Tuning an antibody against immunity protein 53

The target is immunity protein 53 of a polymorphic toxin system: MTDRGEAVENEQGWAWECDPSRAWVLGDMADGHQAFVCRIMDGLVDLAAMGIDPKSGSLYEDPAPMRLRTYEDEHLMVWYQTIRHRCRVYLKRVNL

The starting antibody Fv, numbered sequentially along each chain, is: VH: QVQLVQSGAEVKKPGASVKVSCKASGYTNNSRELHWVRQAPGQGLEWMGWIRPSSGSTNYAQKVQGRVTMTADTSTSTAYMDLRSLRSDDTAVYYCARPFLFEYLHVWGQGTTVTVSS VL: DIVMTQTPLSLSVTPGQPASISCKSSQSLDLFEGLSFLYWYLQKPGQPPQLLIYEASKRASGVPDRFSGSGSGTDFTLKISRVEAEDVGIYYCMQGLNYPYTFGQGTKVEIK

In silico complex, binder last:
């Protein structure tokens, strides 16, 4: 994702982006925190592009296009949606 | 699987240039940074910089700034590192490396030996 | 630049015995309390580096549980609970917090 919040597609057409915008979701977050969030989102894009569910580690078999999901690290929680027919992982919220 | 395969060994004279290639195969993600790291004989590892192949964005280590150009050809999944004005202390094995999933610099190429000698 | 200092620089270990390698950074590698951008690599003879530990304490995929990483701030440790013949090589720590990314000098581990 660019500094302006534009999605950067990979060769499979997958990307992540902030919804509604980078400014709204990441806001005044410190640069190091934003960098770590970007690393998490890049990993979630890799899993989505391979069709792997982060929670189960198995192939994703059930469609859940509008389902809000969480990814939790010891130090933050990321709220996201994976919309497979759009090849997008939308970052909705970060709780520190 | 993710693999990075590099071009063959090079022998150069001081003042010349070298261009090392790094071809990705298997699952690839050209929106993630591809890093270059070198290792002089009997020495440790030195980070040189990265390129994001999808955008062409780069970040170079200050030590090689002005002498290095990193490029990528997304149609062939191949990245290149061009090092100019070679000196004998540029003799090293040059590696490309990239992140995978949540693990930083996890996938490494096999290395390309560049020898600079008069 | 963040300077990474490893000790010892060389280590000779009887098979099956533990080994411990220290890595110290010239400034804190913590992003959050308990999250450090410190990485451990093993380079076997004639091979590229292979990732062992990321974020100070997390094992990379396929790495045996005899490898463990610990530490925070400026002081980090890699432990091998029982050294095996396949563990021979040079171990490097790396910081991934600030550019340029920097490595320790390496610790050569041998079986005696």
């Amino acid at each position: 994702m660019t500094d302006r919040g534009e999605a950067v597609e990979n060769e499979q057409g997958w990307a992540w982006e902030c919804d509604p915008s980078r400014a709204w979701v990441l806001g005044d977050m410190a640069d190091g925190h934003q960098a770590f969030v970007c690393r998490i989102m890049d990993g979630l894009v890799d899993l989505a592009a391979m069709g792997i569910d982060p929670k189960s580690g198995s192939l994703y078999e059930d469609p859940a296009p509008m389902r809000l999901r969480t990814y939790e690290d010891e130090h933050l929680m990321v709220w996201y949606q994976t919309i497979r027919h759009r090849c997008r992982v939308y970052l909705k919220r970060v709780n520190l | 699987q993710v693999q990075l395969v590099q071009s063959g060994a090079e022998v150069k004279k001081p003042g010349a240039s070298v261009k090392v290639s790094c071809k990705a195969s298997g699952y690839t993600n050209n929106s993630r940074e591809l890093h270059w790291v070198r290792q002089a004989p009997g020495q440790g590892l030195e980070w040189m910089g990265w390129i994001r192949p999808s955008s062409g964005s780069t970040n170079y280590a200050q030590k090689v700034q002005g002498r290095v150009t990193m490029t990528a050809d997304t149609s062939t999944s191949t990245a290149y590192m061009d090092l100019r004005s070679l000196r004998s202390d540029d003799t090293a094995v040059y590696y490309c490396a990239r992140p995978f999933l949540f693990e930083y610099l996890h996938v490494w190429g096999q290395g390309t030996t560049v020898t600079v000698s008069s | 630049d963040i300077v990474m200092t490893q000790t010892p620089l060389s280590l000779s270990v009887t098979p099956g015995q533990p080994a411990s390698i220290s890595c110290k950074s010239s400034q804190s590698l913590d992003l959050f309390e308990g999250l450090s951008f410190l990485y451990w690599y093993l380079q076997k003879p004639g091979q590229p580096p292979q990732l062992l530990i990321y974020e100070a304490s997390k094992r990379a995929s396929g790495v045996p549980d005899r490898f463990s990483g610990s530490g925070s701030g400026t002081d980090f440790t890699l432990k091998i609970s029982r050294v095996e013949a396949e563990d021979v090589g040079i171990y490097y720590c790396m910081q991934g917090l600030n550019y340029p990314y920097t490595f320790g000098q390496g610790t050569k581990v041998e079986i005696k």

Every structure and binding effect here is computed rather than measured.

The first mutant changes heavy Phe100, which rests against target Met50, to Leu. The change is computed to be neutral, so the starting design remains the parent. Leucine loses Met50 and only grazes target Asp46, suggesting that the ring adds little in this pose.

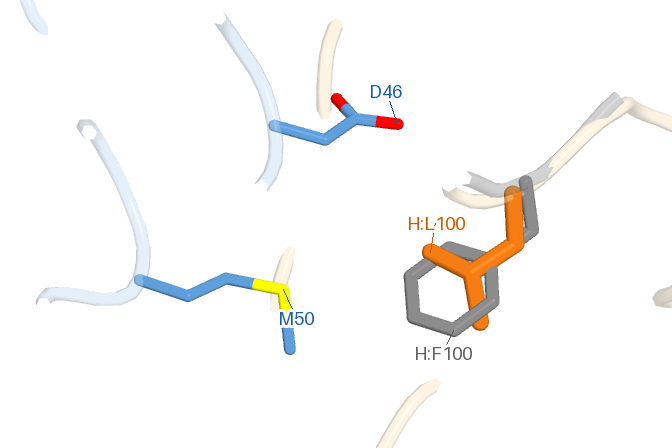
Heavy Phe100 to Leu near target Asp46 and Met50, with the old side chain gray, the new one orange and target residues blue. The close-ups each come from a single predicted structure, whose polar contacts are dashed; only those that persist from model to model count as bonds in the text.

Light Gly34 to Leu adds a side chain where the parent just brushes target His75. This is computed to be strongly unfavorable. No reliable binding arrangement emerges, so the cause is uncertain, though the loop may need glycine's small size or backbone freedom.

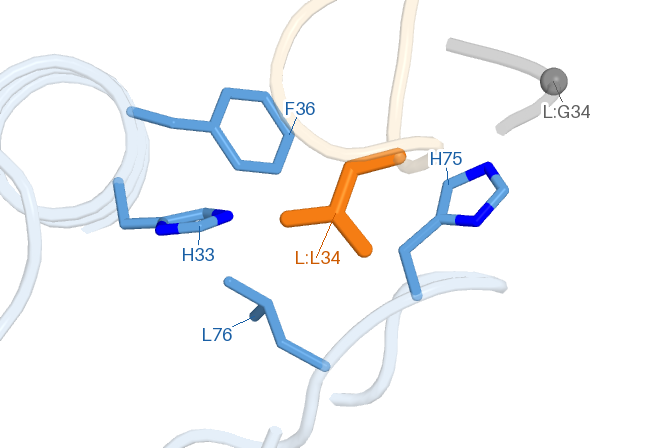
Light Gly34 to Leu, laid onto the parent's pose, near target His33, Phe36, His75 and Leu76.

Next comes light Gly96 to Asp, at a residue whose backbone hydrogen-bonds to target Arg39. Computed to be favorable, this mutant becomes the parent. Aspartate forms a salt bridge with Arg39, and pairing those charges probably outweighs a hydrogen bond lost between heavy Asn29 and target Asn10.

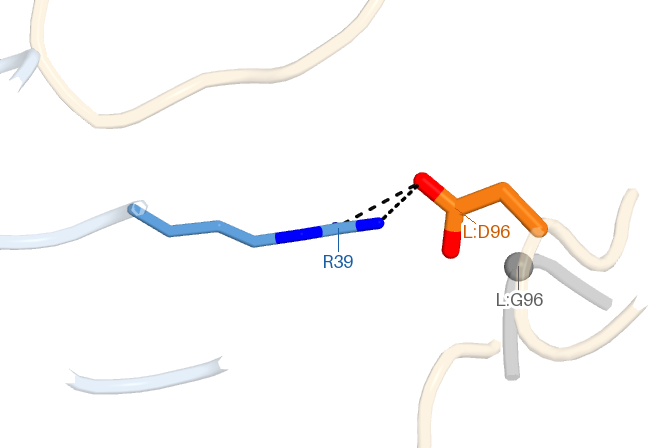
Light Gly96 to Asp beside target Arg39.

Heavy Phe102 to Leu arrives with light Lys58 to Ile. The phenylalanine nestles among target Ile40, Gly43, Leu44, Leu47 and Tyr71, while the lysine pairs with target Asp73. Together they are computed to be unfavorable. Leucine no longer reaches Ile40 or Leu44, and isoleucine makes no lasting contact. Either the underfilled hydrophobic patch or the missing salt bridge could be responsible.

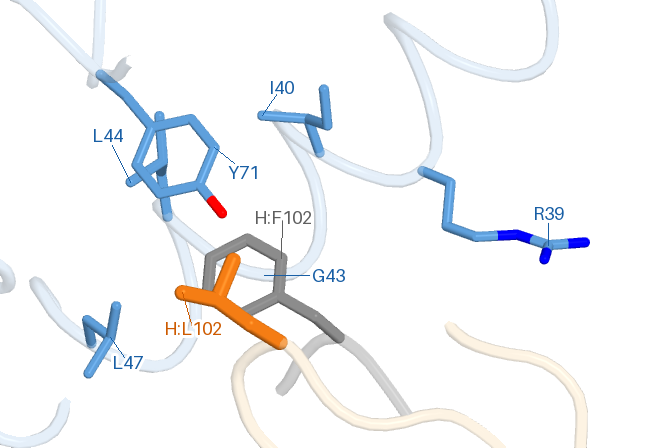
Heavy Phe102 to Leu among target Ile40, Gly43, Leu44, Leu47 and Tyr71.

Light Phe37 to Met replaces a ring lying against target Phe36 and Arg39. The swap is computed to be favorable and is carried forward. Methionine keeps only Phe36, while heavy Asn29 regains its bond to target Asn10. A flexible chain may fit better beside the new salt bridge, but the contacts offer no clear explanation.

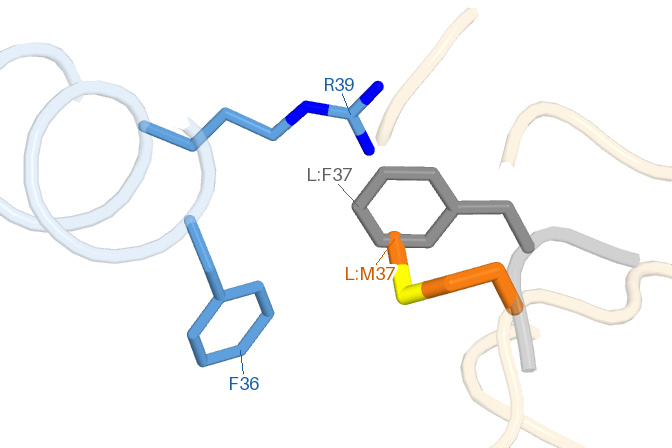
Light Phe37 to Met beside target Phe36 and Arg39.

Another mutant combines heavy Arg32 to Leu with heavy Ser54 to Trp. The arginine touches target Asp42 and forms a salt bridge with Asp46; the serine skims target Val8 and Glu9. The pair is computed to be strongly unfavorable, and no dependable pose results. Lost charge pairing, tryptophan's bulk or both could explain it.

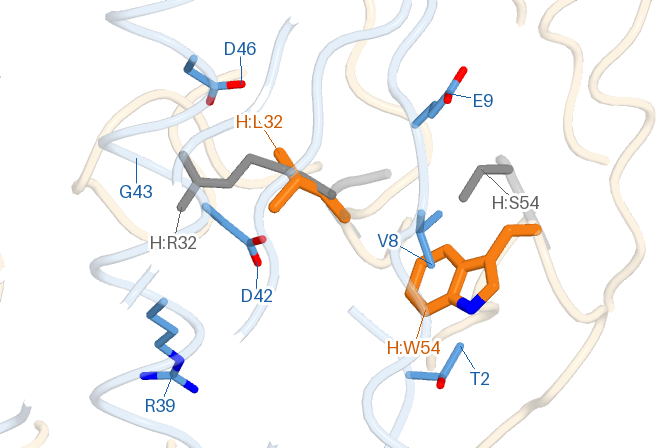
Heavy Arg32 to Leu and Ser54 to Trp near target Val8, Glu9, Asp42 and Asp46.

Light Phe32, which leans on target His33 and His75, changes to His. The computed effect is negligible, and the parent stays. Histidine hydrogen-bonds to His33 and touches target Leu76 instead of His75, apparently an even trade.

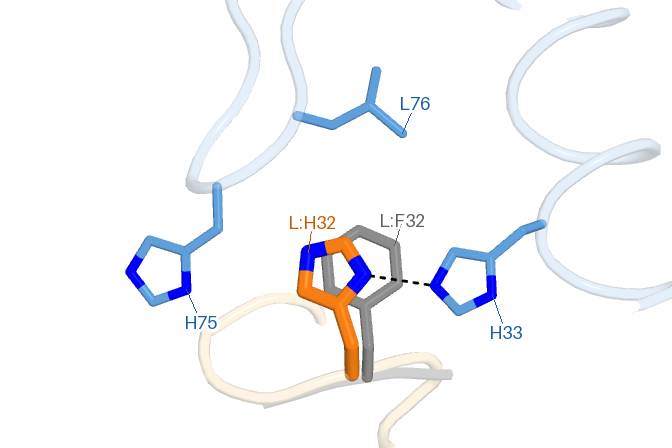
Light Phe32 to His near target His33, His75 and Leu76.

Heavy Arg32 to Gln revisits the arginine facing target Asp42 and Asp46, this time alone. It is computed to be unfavorable. Glutamine hydrogen-bonds to Asp46 and the backbone of Asp42, but cannot form a salt bridge. This acidic stretch of helix seems to prefer a positive charge to a merely polar partner.

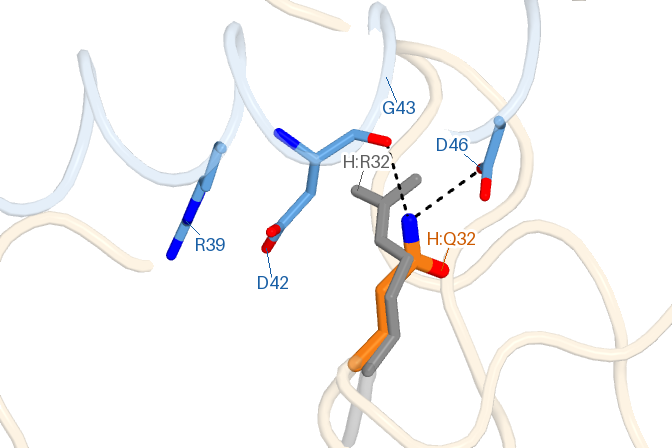
Heavy Arg32 to Gln beside target Asp42 and Asp46.

Heavy Thr28 hydrogen-bonds to target Glu11 and, through backbone, to Gln12. Changing Thr28 to Tyr is computed to be neutral, so it is not kept. Tyrosine lies against Glu11 with a backbone hydrogen bond, which may offset the bonds given up.

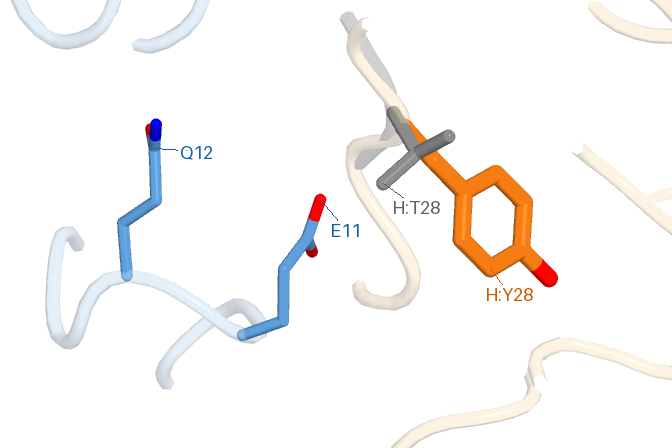
Heavy Thr28 to Tyr near target Glu11 and Gln12.

Heavy Thr28 to Ile keeps threonine's branched shape beside the same target residues but removes its hydroxyl. Again the computed result is level with the parent, which stays. Isoleucine touches target Glu11 without hydrogen bonding, suggesting that threonine's bonds to this loop are dispensable.

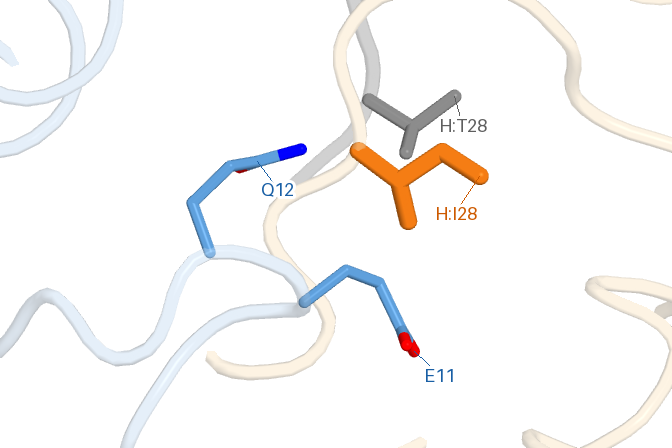
Heavy Thr28 to Ile near target Glu11 and Gln12.

Heavy Leu101 to Tyr enlarges a residue that contacts target Asp46, Leu47 and Met50 and bonds to Asp46 through its backbone. The mutant is computed to be strongly unfavorable. Tyrosine retains the backbone bond, Leu47 and Met50, yet light Met37 loses target Phe36. The ring may be too large to sit here without disturbing the wider interface.

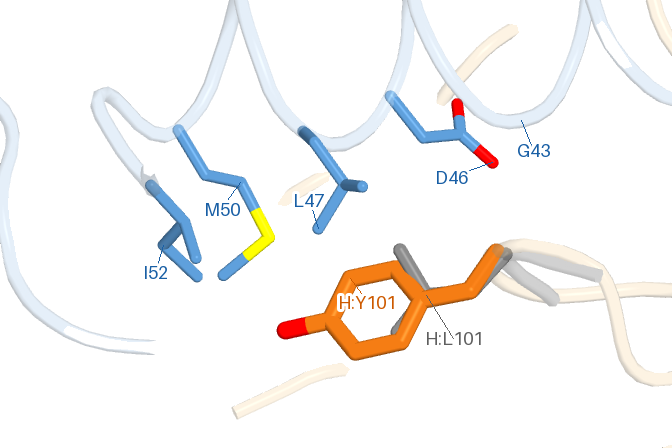
Heavy Leu101 to Tyr beside target Asp46, Leu47 and Met50.

Light Phe32 to Pro is paired with light Tyr101 to Asp. The phenylalanine meets target His33 and His75, while the tyrosine now only grazes target Arg39. This combination is computed to be strongly unfavorable. Neither replacement holds a steady contact. Proline may distort its loop, but the two effects cannot be separated.

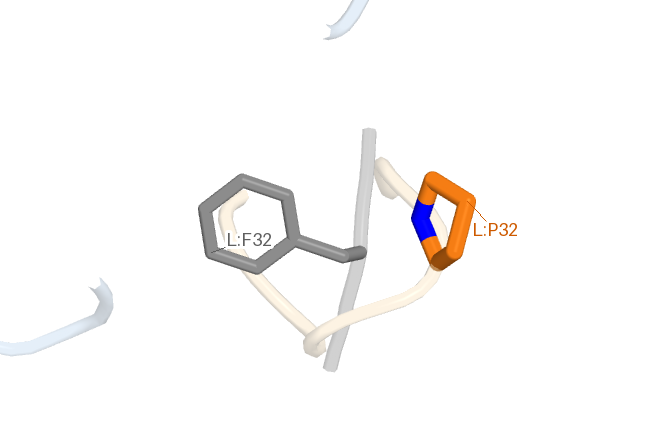
Light Phe32 to Pro, with the parent laid onto the new pose and no target residue close enough to draw.

Light Leu31 sits against target Gly32, His33 and Phe36. Leu31 to Phe is computed to be unfavorable by a wide margin. The ring trades His33 for target Ala35, while heavy Tyr104 loses target Arg39 and light Met37 loses Phe36. Extra bulk probably unsettles the fit along this helix.

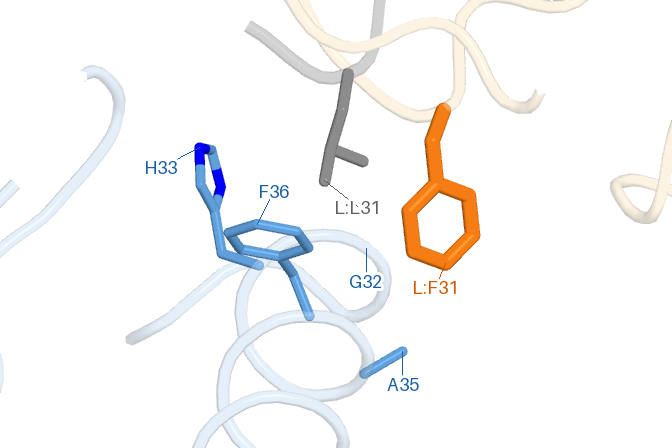
Light Leu31 to Phe near target Gly32, His33, Ala35 and Phe36.

Light Leu31 to His puts a smaller, polar ring against the same patch. This too is computed to be strongly unfavorable. Histidine hydrogen-bonds to the backbone of target Gly32 but gives up His33 and Phe36. Both results suggest that the site suits leucine's branched, nonpolar shape.

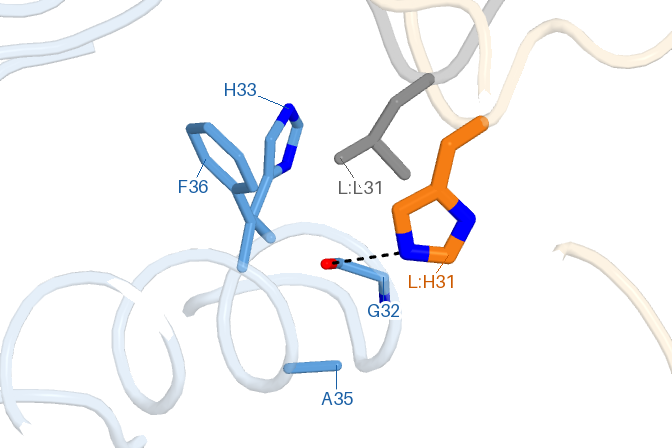
Light Leu31 to His near target Gly32, His33, Ala35 and Phe36.

Heavy Asn29 to Tyr comes with heavy Leu101 to Gly. The asparagine hydrogen-bonds to target Asn10, Glu11 and Asp46; the leucine touches target Asp46, Leu47 and Met50. The pair is computed to be favorable and becomes the parent. The pose shifts: Tyr29 lies against target Trp14, Asp42, Val45 and Asp46 and hydrogen-bonds to Asp42, while Gly101 keeps the backbone bond to Asp46. Heavy Tyr27 releases Asp46, heavy Arg98 gains a salt bridge to it, and heavy Phe100 reaches Asp46 and Leu47. Glycine may make room for this rearrangement, though neither change can be credited alone.

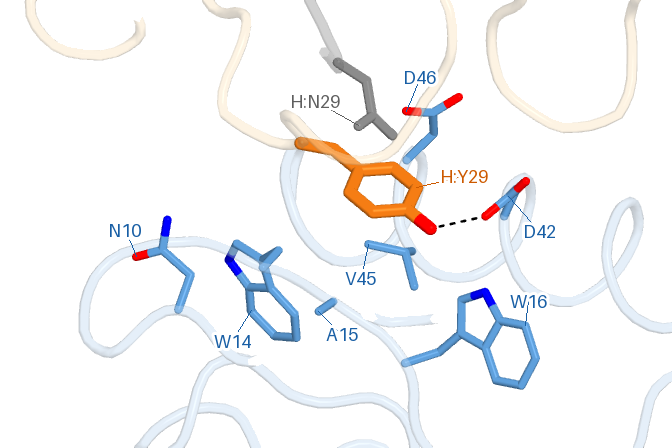
Heavy Asn29 to Tyr near target Asn10, Trp14, Asp42, Val45 and Asp46.

The best design carries heavy Tyr29 and Gly101 with light Met37 and Asp96, and is computed to be far more favorable than the start: VH: QVQLVQSGAEVKKPGASVKVSCKASGYTYNSRELHWVRQAPGQGLEWMGWIRPSSGSTNYAQKVQGRVTMTADTSTSTAYMDLRSLRSDDTAVYYCARPFGFEYLHVWGQGTTVTVSS VL: DIVMTQTPLSLSVTPGQPASISCKSSQSLDLFEGLSMLYWYLQKPGQPPQLLIYEASKRASGVPDRFSGSGSGTDFTLKISRVEAEDVGIYYCMQDLNYPYTFGQGTKVEIK

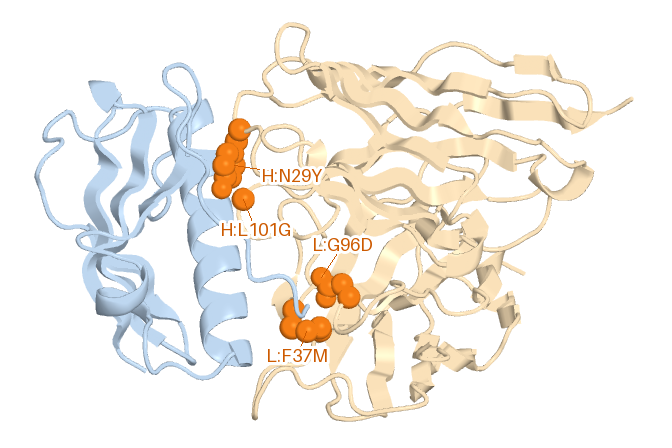
The final complex, with the target pale blue, the antibody pale orange and changed side chains as orange spheres.

The predictions favor a binder that matches both the charges and the nonpolar patches along the target's helical face. Target Arg39 suits an acid at light position 96, while target Asp46 pairs with heavy Arg32 and Arg98. Heavy Phe102 covers the patch around target Leu44 and Leu47, and light Lys58 meets target Asp73, though these two are tested only together. Leucine is favored at light 31, methionine at light 37, and heavy Tyr29 and Gly101 as a pair. Heavy 28 appears tolerant. The predictions argue against neutralizing heavy Arg32, placing rings at light 31, or adding bulk at light 34 or heavy 101.